# A nanobody against a bacterial nucleotidyl transferase domain

The target is a bacterial polymerase nucleotidyl transferase domain-containing protein, possibly just one domain of it. The site spans a helical face, neighbouring strands and nearby loops.

Target sequence: MALSKDEVIRIANAFLETIRDKQNVRQAYLFGSFAKGTAKPYGDVDLAIVLASSDSSEESPFDESFRIFHEAQEYNSLLEVVCFRQEEFDQDGGAIVKKIKQEGIRLI

Starting nanobody: EVQLVESGGGLVQAGGSLRLSCVASGIDLGNKLMAWYRQPPGNERDWVATIGRRRTKYADSVKGRFTVSRDNAKNTLYLQMNSLEPEDTATYYCWDNLNRIWGQGTLVTVSS

The predicted pose of the binder on its target:
Amino acid sequence: MALSKDEVIRIANAFLETIRDKQNVRQAYLFGSFAKGTAKPYGDVDLAIVLASSDSSEESPFDESFRIFHEAQEYNSLLEVVCFRQEEFDQDGGAIVKKIKQEGIRLI
Amino acid sequence: EVQLVESGGGLVQAGGSLRLSCVASGIDLGNKLMAWYRQPPGNERDWVATIGRRRTKYADSVKGRFTVSRDNAKNTLYLQMNSLEPEDTATYYCWDNLNRIWGQGTLVTVSS
């Protein structure tokens, strides 16, 4: 069964509500095929999460990314999360950050 | 240019073992979140295992049989597969979470 964009946004927002206060989420974007309107059946829901700067977290960025990725999959297996710290997202974060800023749907 | 190239797939009898390799170029694997996925014939791509800085996680269907590891000196991700079952038949892909890059895949066929 194919998901509509509205359903995808609802899934992403519901997950973000479960982590928002605990993870100090500053921004979040839906990106990838659903954001572009080119989604295929069984496509993943690509979610970018921008977290507070590194000096406000005791956890390494890699361990943080590992934990949040799996929390999202446990919540809904279609969610594929990528995390950035604010400084990474604000600076030249490479092609993926540019694509998210150009094509993404801002959720937070 | 970032590339991930899987190898080590092949035909193996049930109960056998294989080790898959994923060699990265254009990036350092380092402490990055990397994963193995598999796609059984005619089905969707399923998550198999994730490796982060110091932690790993496995799908329930492979726990105790599969081990993910990496060798940063060789810039290579590994998947050791033991006690293989016919249901493990799939094309196996490595995946770089941050860059959203897939390898081309390596086919594993487990015969009964």

Every structure and binding outcome here is computed, not measured. Numbering runs sequentially along each chain, without an antibody scheme. All mutations are in the binder, and each variant is compared with the parent, the best design so far. The starting nanobody has no reliably predicted placement on the target.

## CDR1, CDR2 and the helical face

Where does a variant with asparagine 31 to glutamate and arginine 55 to leucine stand against the parent?

Result: Ahead in predicted binding, so it becomes the parent. A defined complex emerges, with Glu31 against target Phe62 and Leu55 against target Asp63 and Phe66. Leucine plausibly suits that aromatic surface, but neither mutation can take sole credit.

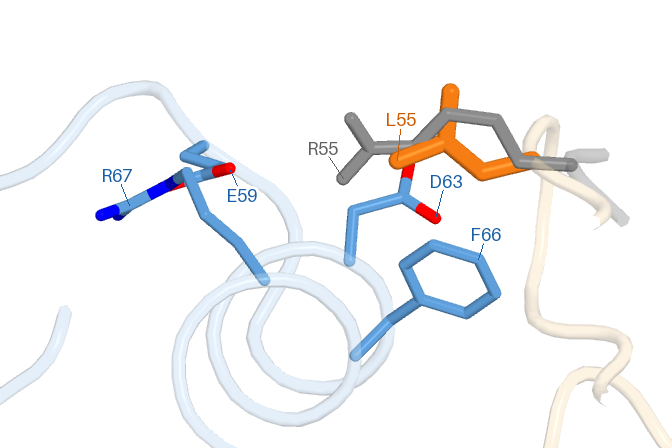
Arginine 55 to leucine near target Asp63, Phe66 and Arg67, with the old side chain gray, the new orange and target residues blue. These views use one predicted model apiece and draw its polar contacts as dashes; the discussion ignores those that don't recur across predictions.

What verdict would you give lysine 32 to arginine with threonine 50 to aspartate?

Result: Unfavourable; predicted binding goes down. Lys32 lies against target Phe62, while Thr50 meets target Phe66 and hydrogen-bonds to His70. The variant cannot be placed reliably. A charge beside those rings may be costly, though either mutation could be responsible.

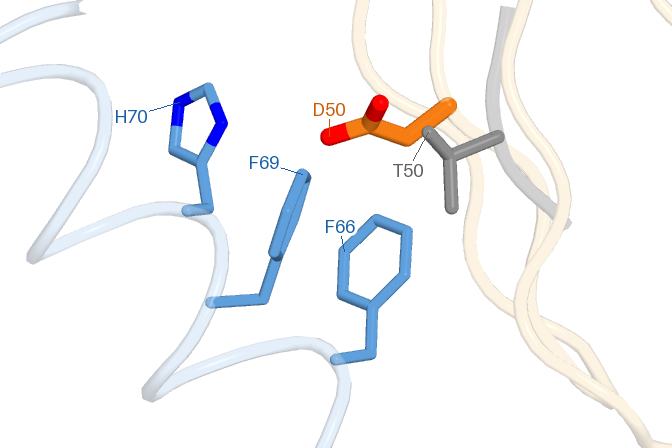
Threonine 50 to aspartate near target Phe66, Phe69 and His70.

What follows for target engagement from arginine 54 to tyrosine?

Result: Probably weaker engagement, by prediction. Arg54 forms a salt bridge and a backbone hydrogen bond with target Asp63. With tyrosine, the binder's position becomes uncertain, perhaps because a rigid ring fits poorly here.

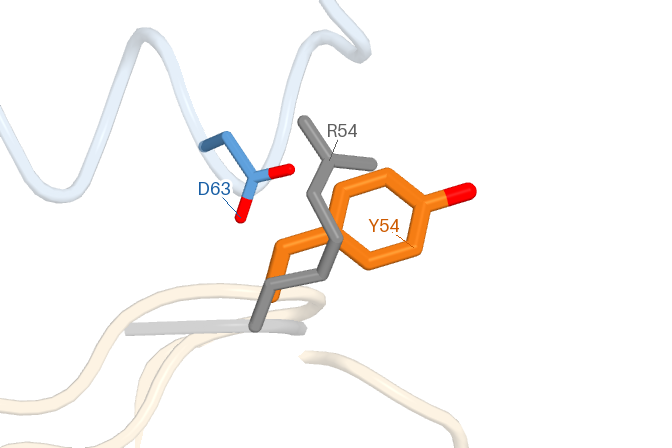
Arginine 54 to tyrosine beside target Asp63.

Does binding rise after arginine 54 to lysine?

Result: Yes, predicted binding rises, and lysine is carried forward. Surprisingly, Lys54 only grazes target Asp63, giving up arginine's bonds. Elsewhere, binder Leu33 shifts from target Ser65 to Phe69, and binder Tyr37 gains a hydrogen bond to target Gln73. The benefit may come from this resettling.

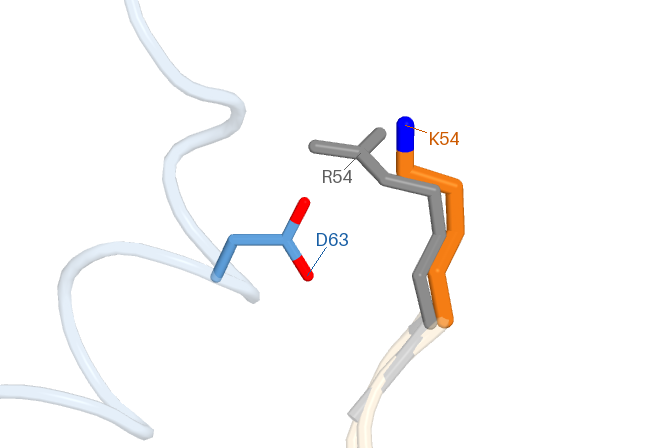
Arginine 54 to lysine beside target Asp63.

What does leucine 33 to valine do to affinity?

Result: It sharply reduces predicted affinity. Leu33 nestles against target Phe66 and Phe69, whereas valine leaves no dependable complex. Both are hydrophobic, so the shorter, branched valine probably lacks the reach or shape required.

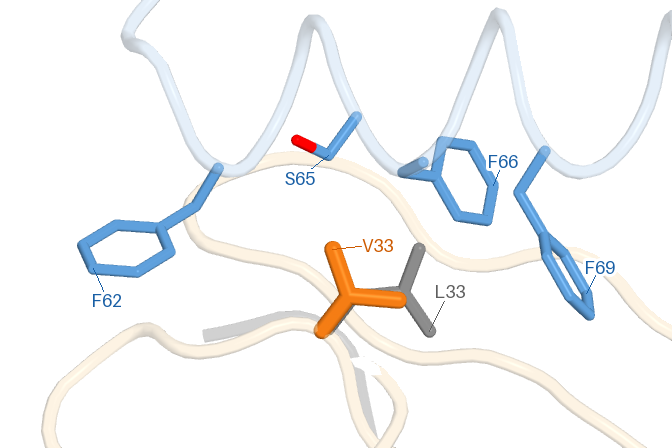
Leucine 33 to valine near target Phe62, Ser65, Phe66 and Phe69.

## CDR3 and its surroundings

True or false: arginine 100 to tryptophan costs the binder some binding.

Result: False; it gains predicted binding and becomes the parent. Arg100 touches target Phe31, Glu80 and Ile96, with a salt bridge to Asp46 and a hydrogen bond to Glu80's backbone. Trp100 surrenders those bonds but lies against all these residues and adds Val82. Its broad ring seems to suit this partly hydrophobic patch. Binder Trp95 also picks up target Phe69.

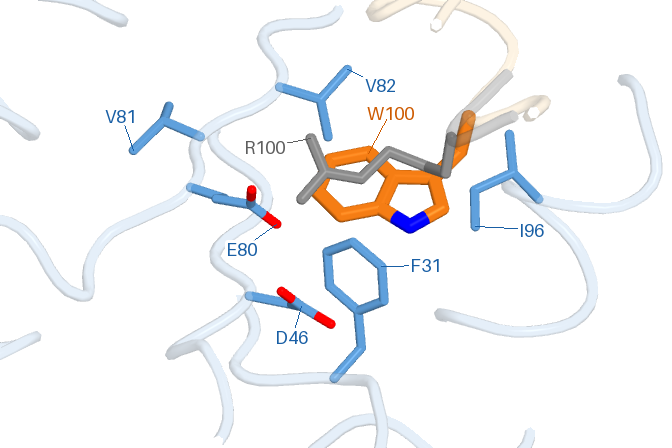
Arginine 100 to tryptophan among target Phe31, Asp46, Glu80, Val82 and Ile96.

Where does tryptophan 95 to glutamine stand relative to the parent?

Result: Far behind in predicted binding. Trp95 rests against target Phe69, and with glutamine the complex is no longer well defined. A smaller, polar amide probably cannot replace that aromatic contact.

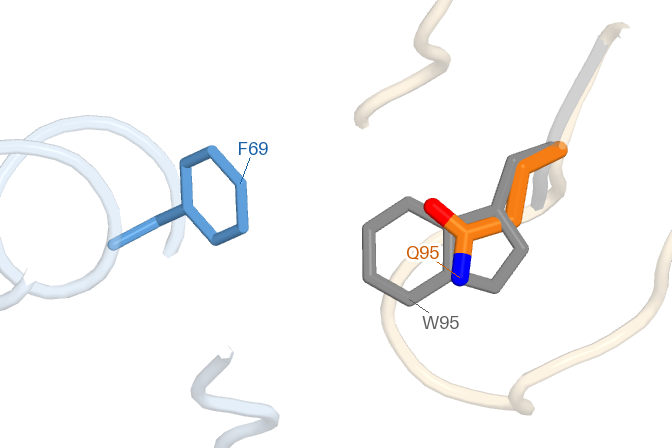
Tryptophan 95 to glutamine, laid onto the earlier design's pose, near target Phe69.

How would you judge lysine 32 to tryptophan with tryptophan 100 to methionine?

Result: Unfavourable; modelled binding drops. Trp32 keeps lysine's contact with target Phe62. Met100 retains most of tryptophan's neighbours but trades target Ile96 for Val81, and binder Leu98 loses target Phe84. A flexible chain may fill this patch less well than a ring, though the mutations are not separated.

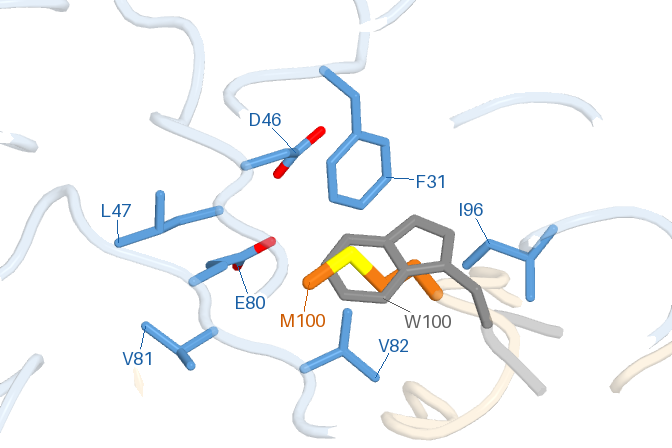
Tryptophan 100 to methionine among target Phe31, Asp46, Glu80, Val81, Val82 and Ile96.

## Across the three loops

What happens to engagement with lysine 32 to serine and leucine 55 to asparagine?

Result: It is predicted to weaken. Ser32 only brushes target Phe62, and binder Glu31 loses that ring too. Asn55 still meets target Phe66, but offers less hydrophobic surface than leucine. Either change may contribute.

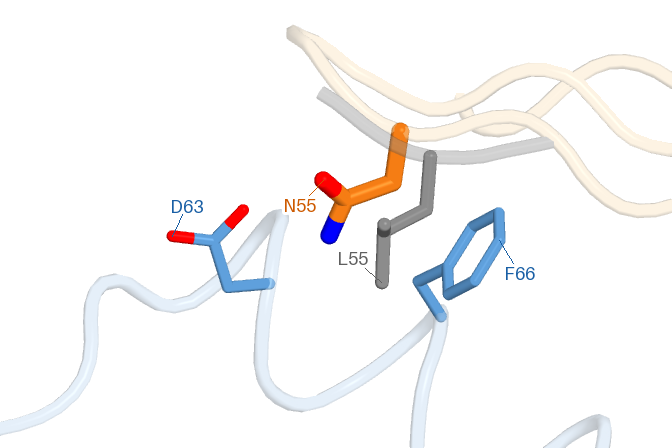
Leucine 55 to asparagine near target Asp63 and Phe66.

Does binding rise after glycine 52 to aspartate with leucine 98 to isoleucine?

Result: No, predicted binding falls steeply, and no reliable placement remains. In the parent, Gly52 skims target Phe66 and Leu98 lies against target Phe84. Aspartate may crowd the helix, or isoleucine's branching may fit badly; this pair cannot tell us which.

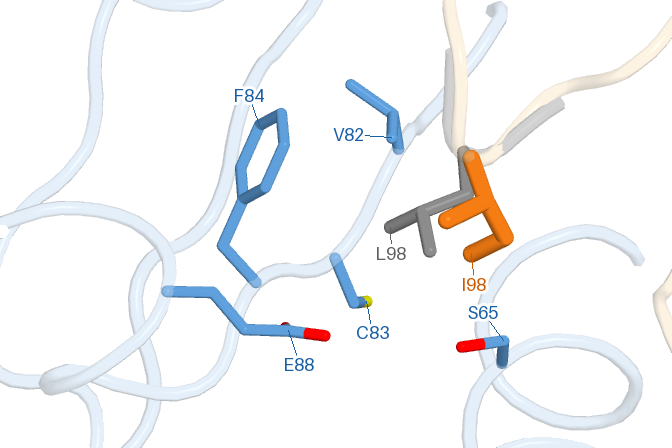
Leucine 98 to isoleucine, laid onto the earlier design's pose, near target Val82, Cys83, Phe84 and Glu88.

How does lysine 54 to asparagine affect affinity?

Result: It leaves predicted affinity about the same, and lysine stays. Both residues make only glancing contact with target Asp63, suggesting that a positive charge is dispensable here. Binder Arg53 loses its salt bridge to that aspartate, while binder Lys57 gains target Phe66.

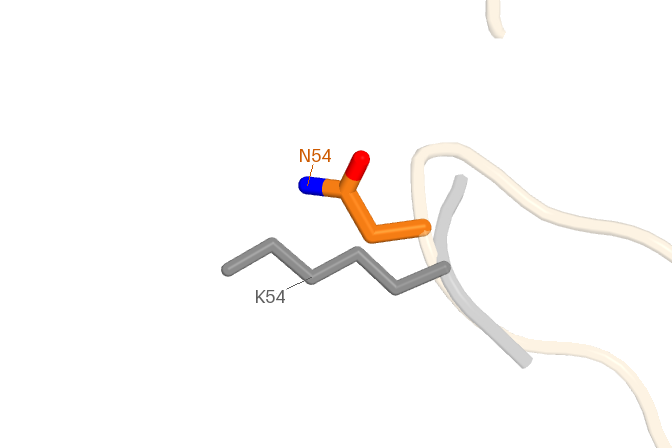
Lysine 54 to asparagine, with no target residue close enough to be drawn.

True or false: lysine 32 to asparagine sacrifices some binding.

Result: False; predicted binding is roughly retained, and the parent stays. Asn32 has a lighter contact with target Phe62 than lysine does, while binder Arg53 moves onto that ring. Close contact from position 32 therefore seems optional.

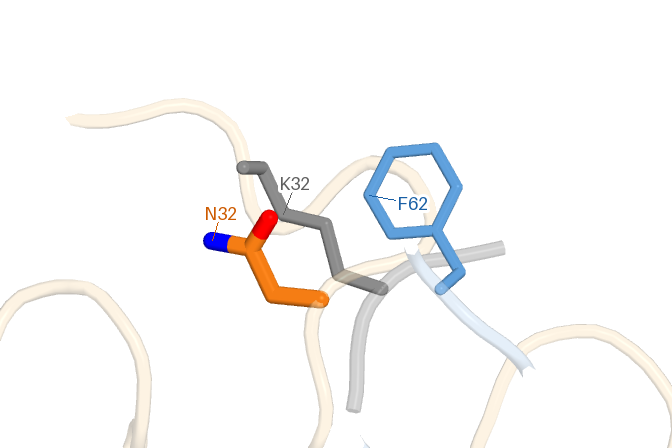
Lysine 32 to asparagine beside target Phe62.

Where does leucine 98 to valine place the binder?

Result: Behind the parent in predicted binding. Leucine sits against target Phe84, but valine only skirts Val82, Phe84 and Ile96. It is probably too short to engage this surface properly.

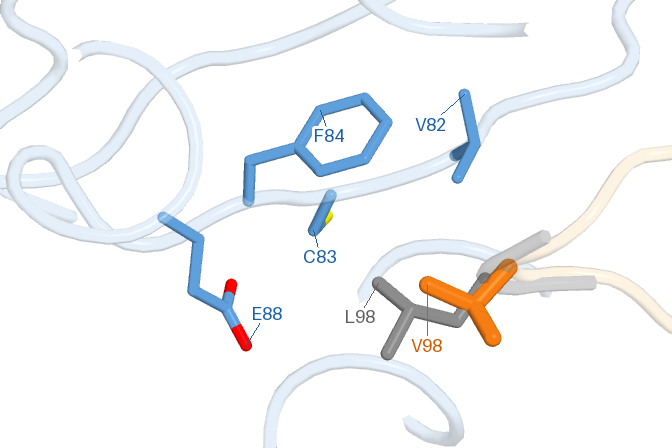
Leucine 98 to valine near target Val82, Cys83, Phe84 and Glu88.

What is your verdict on arginine 53 to histidine with leucine 98 to histidine?

Result: Favourable; predicted binding goes up, and both are carried forward. His98 keeps target Phe84 and adds hydrogen bonds to Glu88 and the backbone of Cys83, which suits a ring bearing polar nitrogens. His53 keeps target Ser60 and exchanges arginine's salt bridge with Asp63 for a backbone hydrogen bond. Binder Lys54 also gains a backbone hydrogen bond with Asp63, and binder Leu55 extends to target Asp63 and Arg67. The credit belongs to the pair.

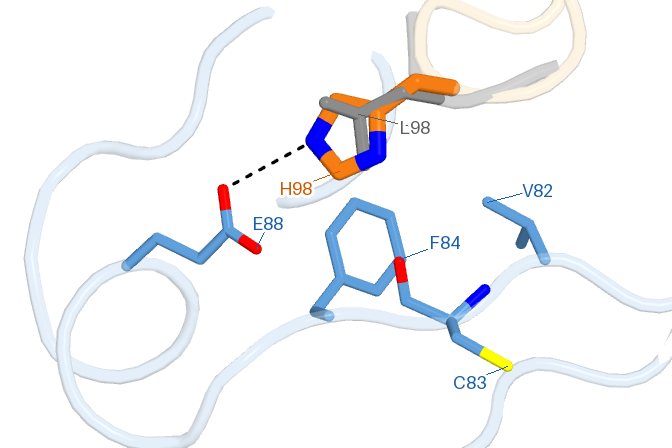
Leucine 98 to histidine near target Val82, Cys83, Phe84 and Glu88.

## Around target Phe66

What would you expect from lysine 54 to arginine with leucine 55 to arginine?

Result: Weaker predicted engagement. Position 54 loses its hydrogen bond to target Asp63, and Arg55 keeps target Phe66 but loses Asp63 and Arg67. Repulsion from Arg67 is plausible, although arginine at 54 has already fared worse than lysine.

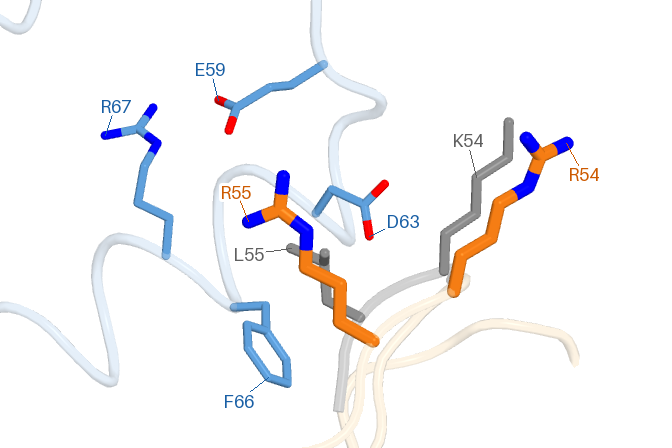
Lysine 54 and leucine 55, each to arginine, near target Glu59, Asp63, Phe66 and Arg67.

Does binding rise with glycine 52 to valine and lysine 54 to histidine?

Result: No, modelled binding falls a long way, and the placement becomes unreliable. Gly52 sits lightly against target Asp63 and Phe66, possibly leaving no room for valine. Histidine also replaces the hydrogen-bonded Lys54 with a ring, as tyrosine did arginine, so the cause stays open.

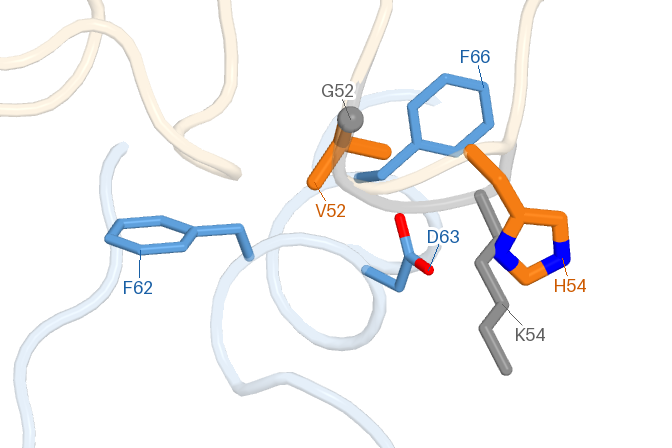
Glycine 52 to valine and lysine 54 to histidine, laid onto the earlier design's pose, near target Phe62, Asp63 and Phe66.

What does leucine 33 to glycine do to affinity?

Result: It greatly reduces predicted affinity. Leu33 here contacts target Ser65 and Phe66, while glycine hardly reaches Phe62 and Phe66. Binder Tyr37 also loses its hydrogen bond to target Glu80. Together with valine, this suggests leucine fills a space that supports the wider interface.

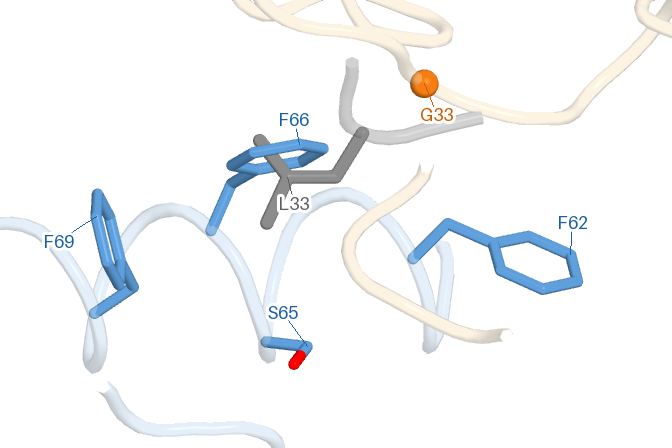
Leucine 33 to glycine near target Phe62, Ser65, Phe66 and Phe69.

True or false: threonine 50 to glutamine costs binding.

Result: True, much predicted binding is lost. Yet Gln50 keeps threonine's contacts with target Phe66 and His70, including the hydrogen bond, and adds Phe69. The contacts do not explain the loss.

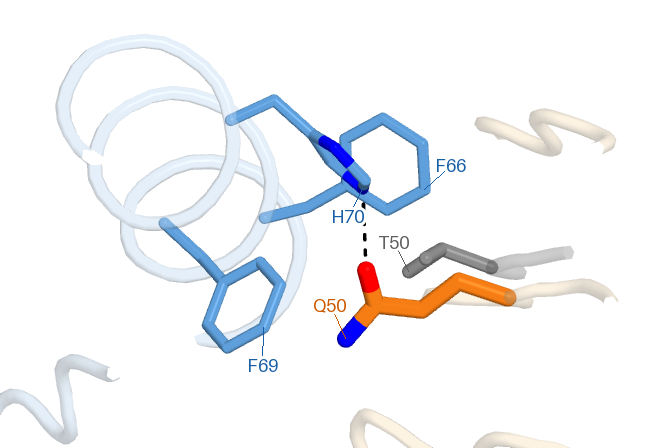
Threonine 50 to glutamine near target Phe66, Phe69 and His70.

## What this target wants

The best design carries Glu31, His53, Lys54, Leu55, His98 and Trp100. It has a confidently modelled interface and far better predicted binding than the start.

Final nanobody: EVQLVESGGGLVQAGGSLRLSCVASGIDLGEKLMAWYRQPPGNERDWVATIGHKLTKYADSVKGRFTVSRDNAKNTLYLQMNSLEPEDTATYYCWDNHNWIWGQGTLVTVSS

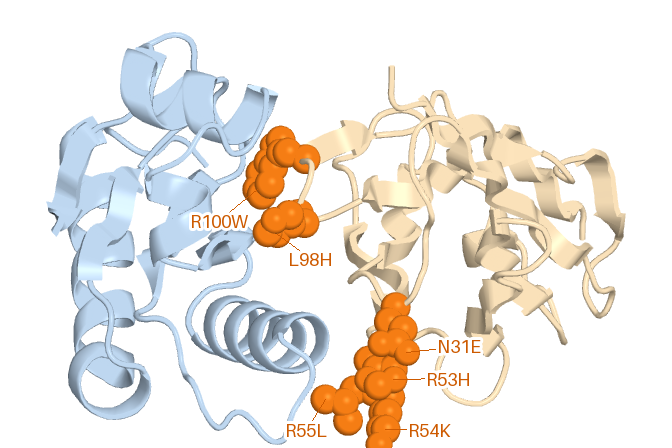
The whole final complex, with the target pale blue, the binder pale orange and side chains that differ from the start as orange spheres.

On the helical face, the predictions favor hydrophobic cover for target Phe66 and Phe69 from binder Leu33, Leu55 and Trp95, with compact Thr50 hydrogen-bonding to target His70. Target Asp63 is met through backbone hydrogen bonds involving binder His53 and Lys54, with no apparent need for a salt bridge.

Along the strands, they favor a broad aromatic at binder 100 and, at 98, a ring that can both contact target Phe84 and form hydrogen bonds. Polar support comes from binder Tyr37 with target Gln73 and Glu80, binder Arg45 with target Asp44, binder Lys57 with target Glu74, and binder Asn97 with target Val81's backbone.

In the binder, the predictions argue against shrinking Leu33, valine at 98, glutamine at 50 or 95, and tyrosine at 54. Keeping Gly52 and a nonpolar residue at 55 also looks prudent, though that evidence comes only from paired mutations.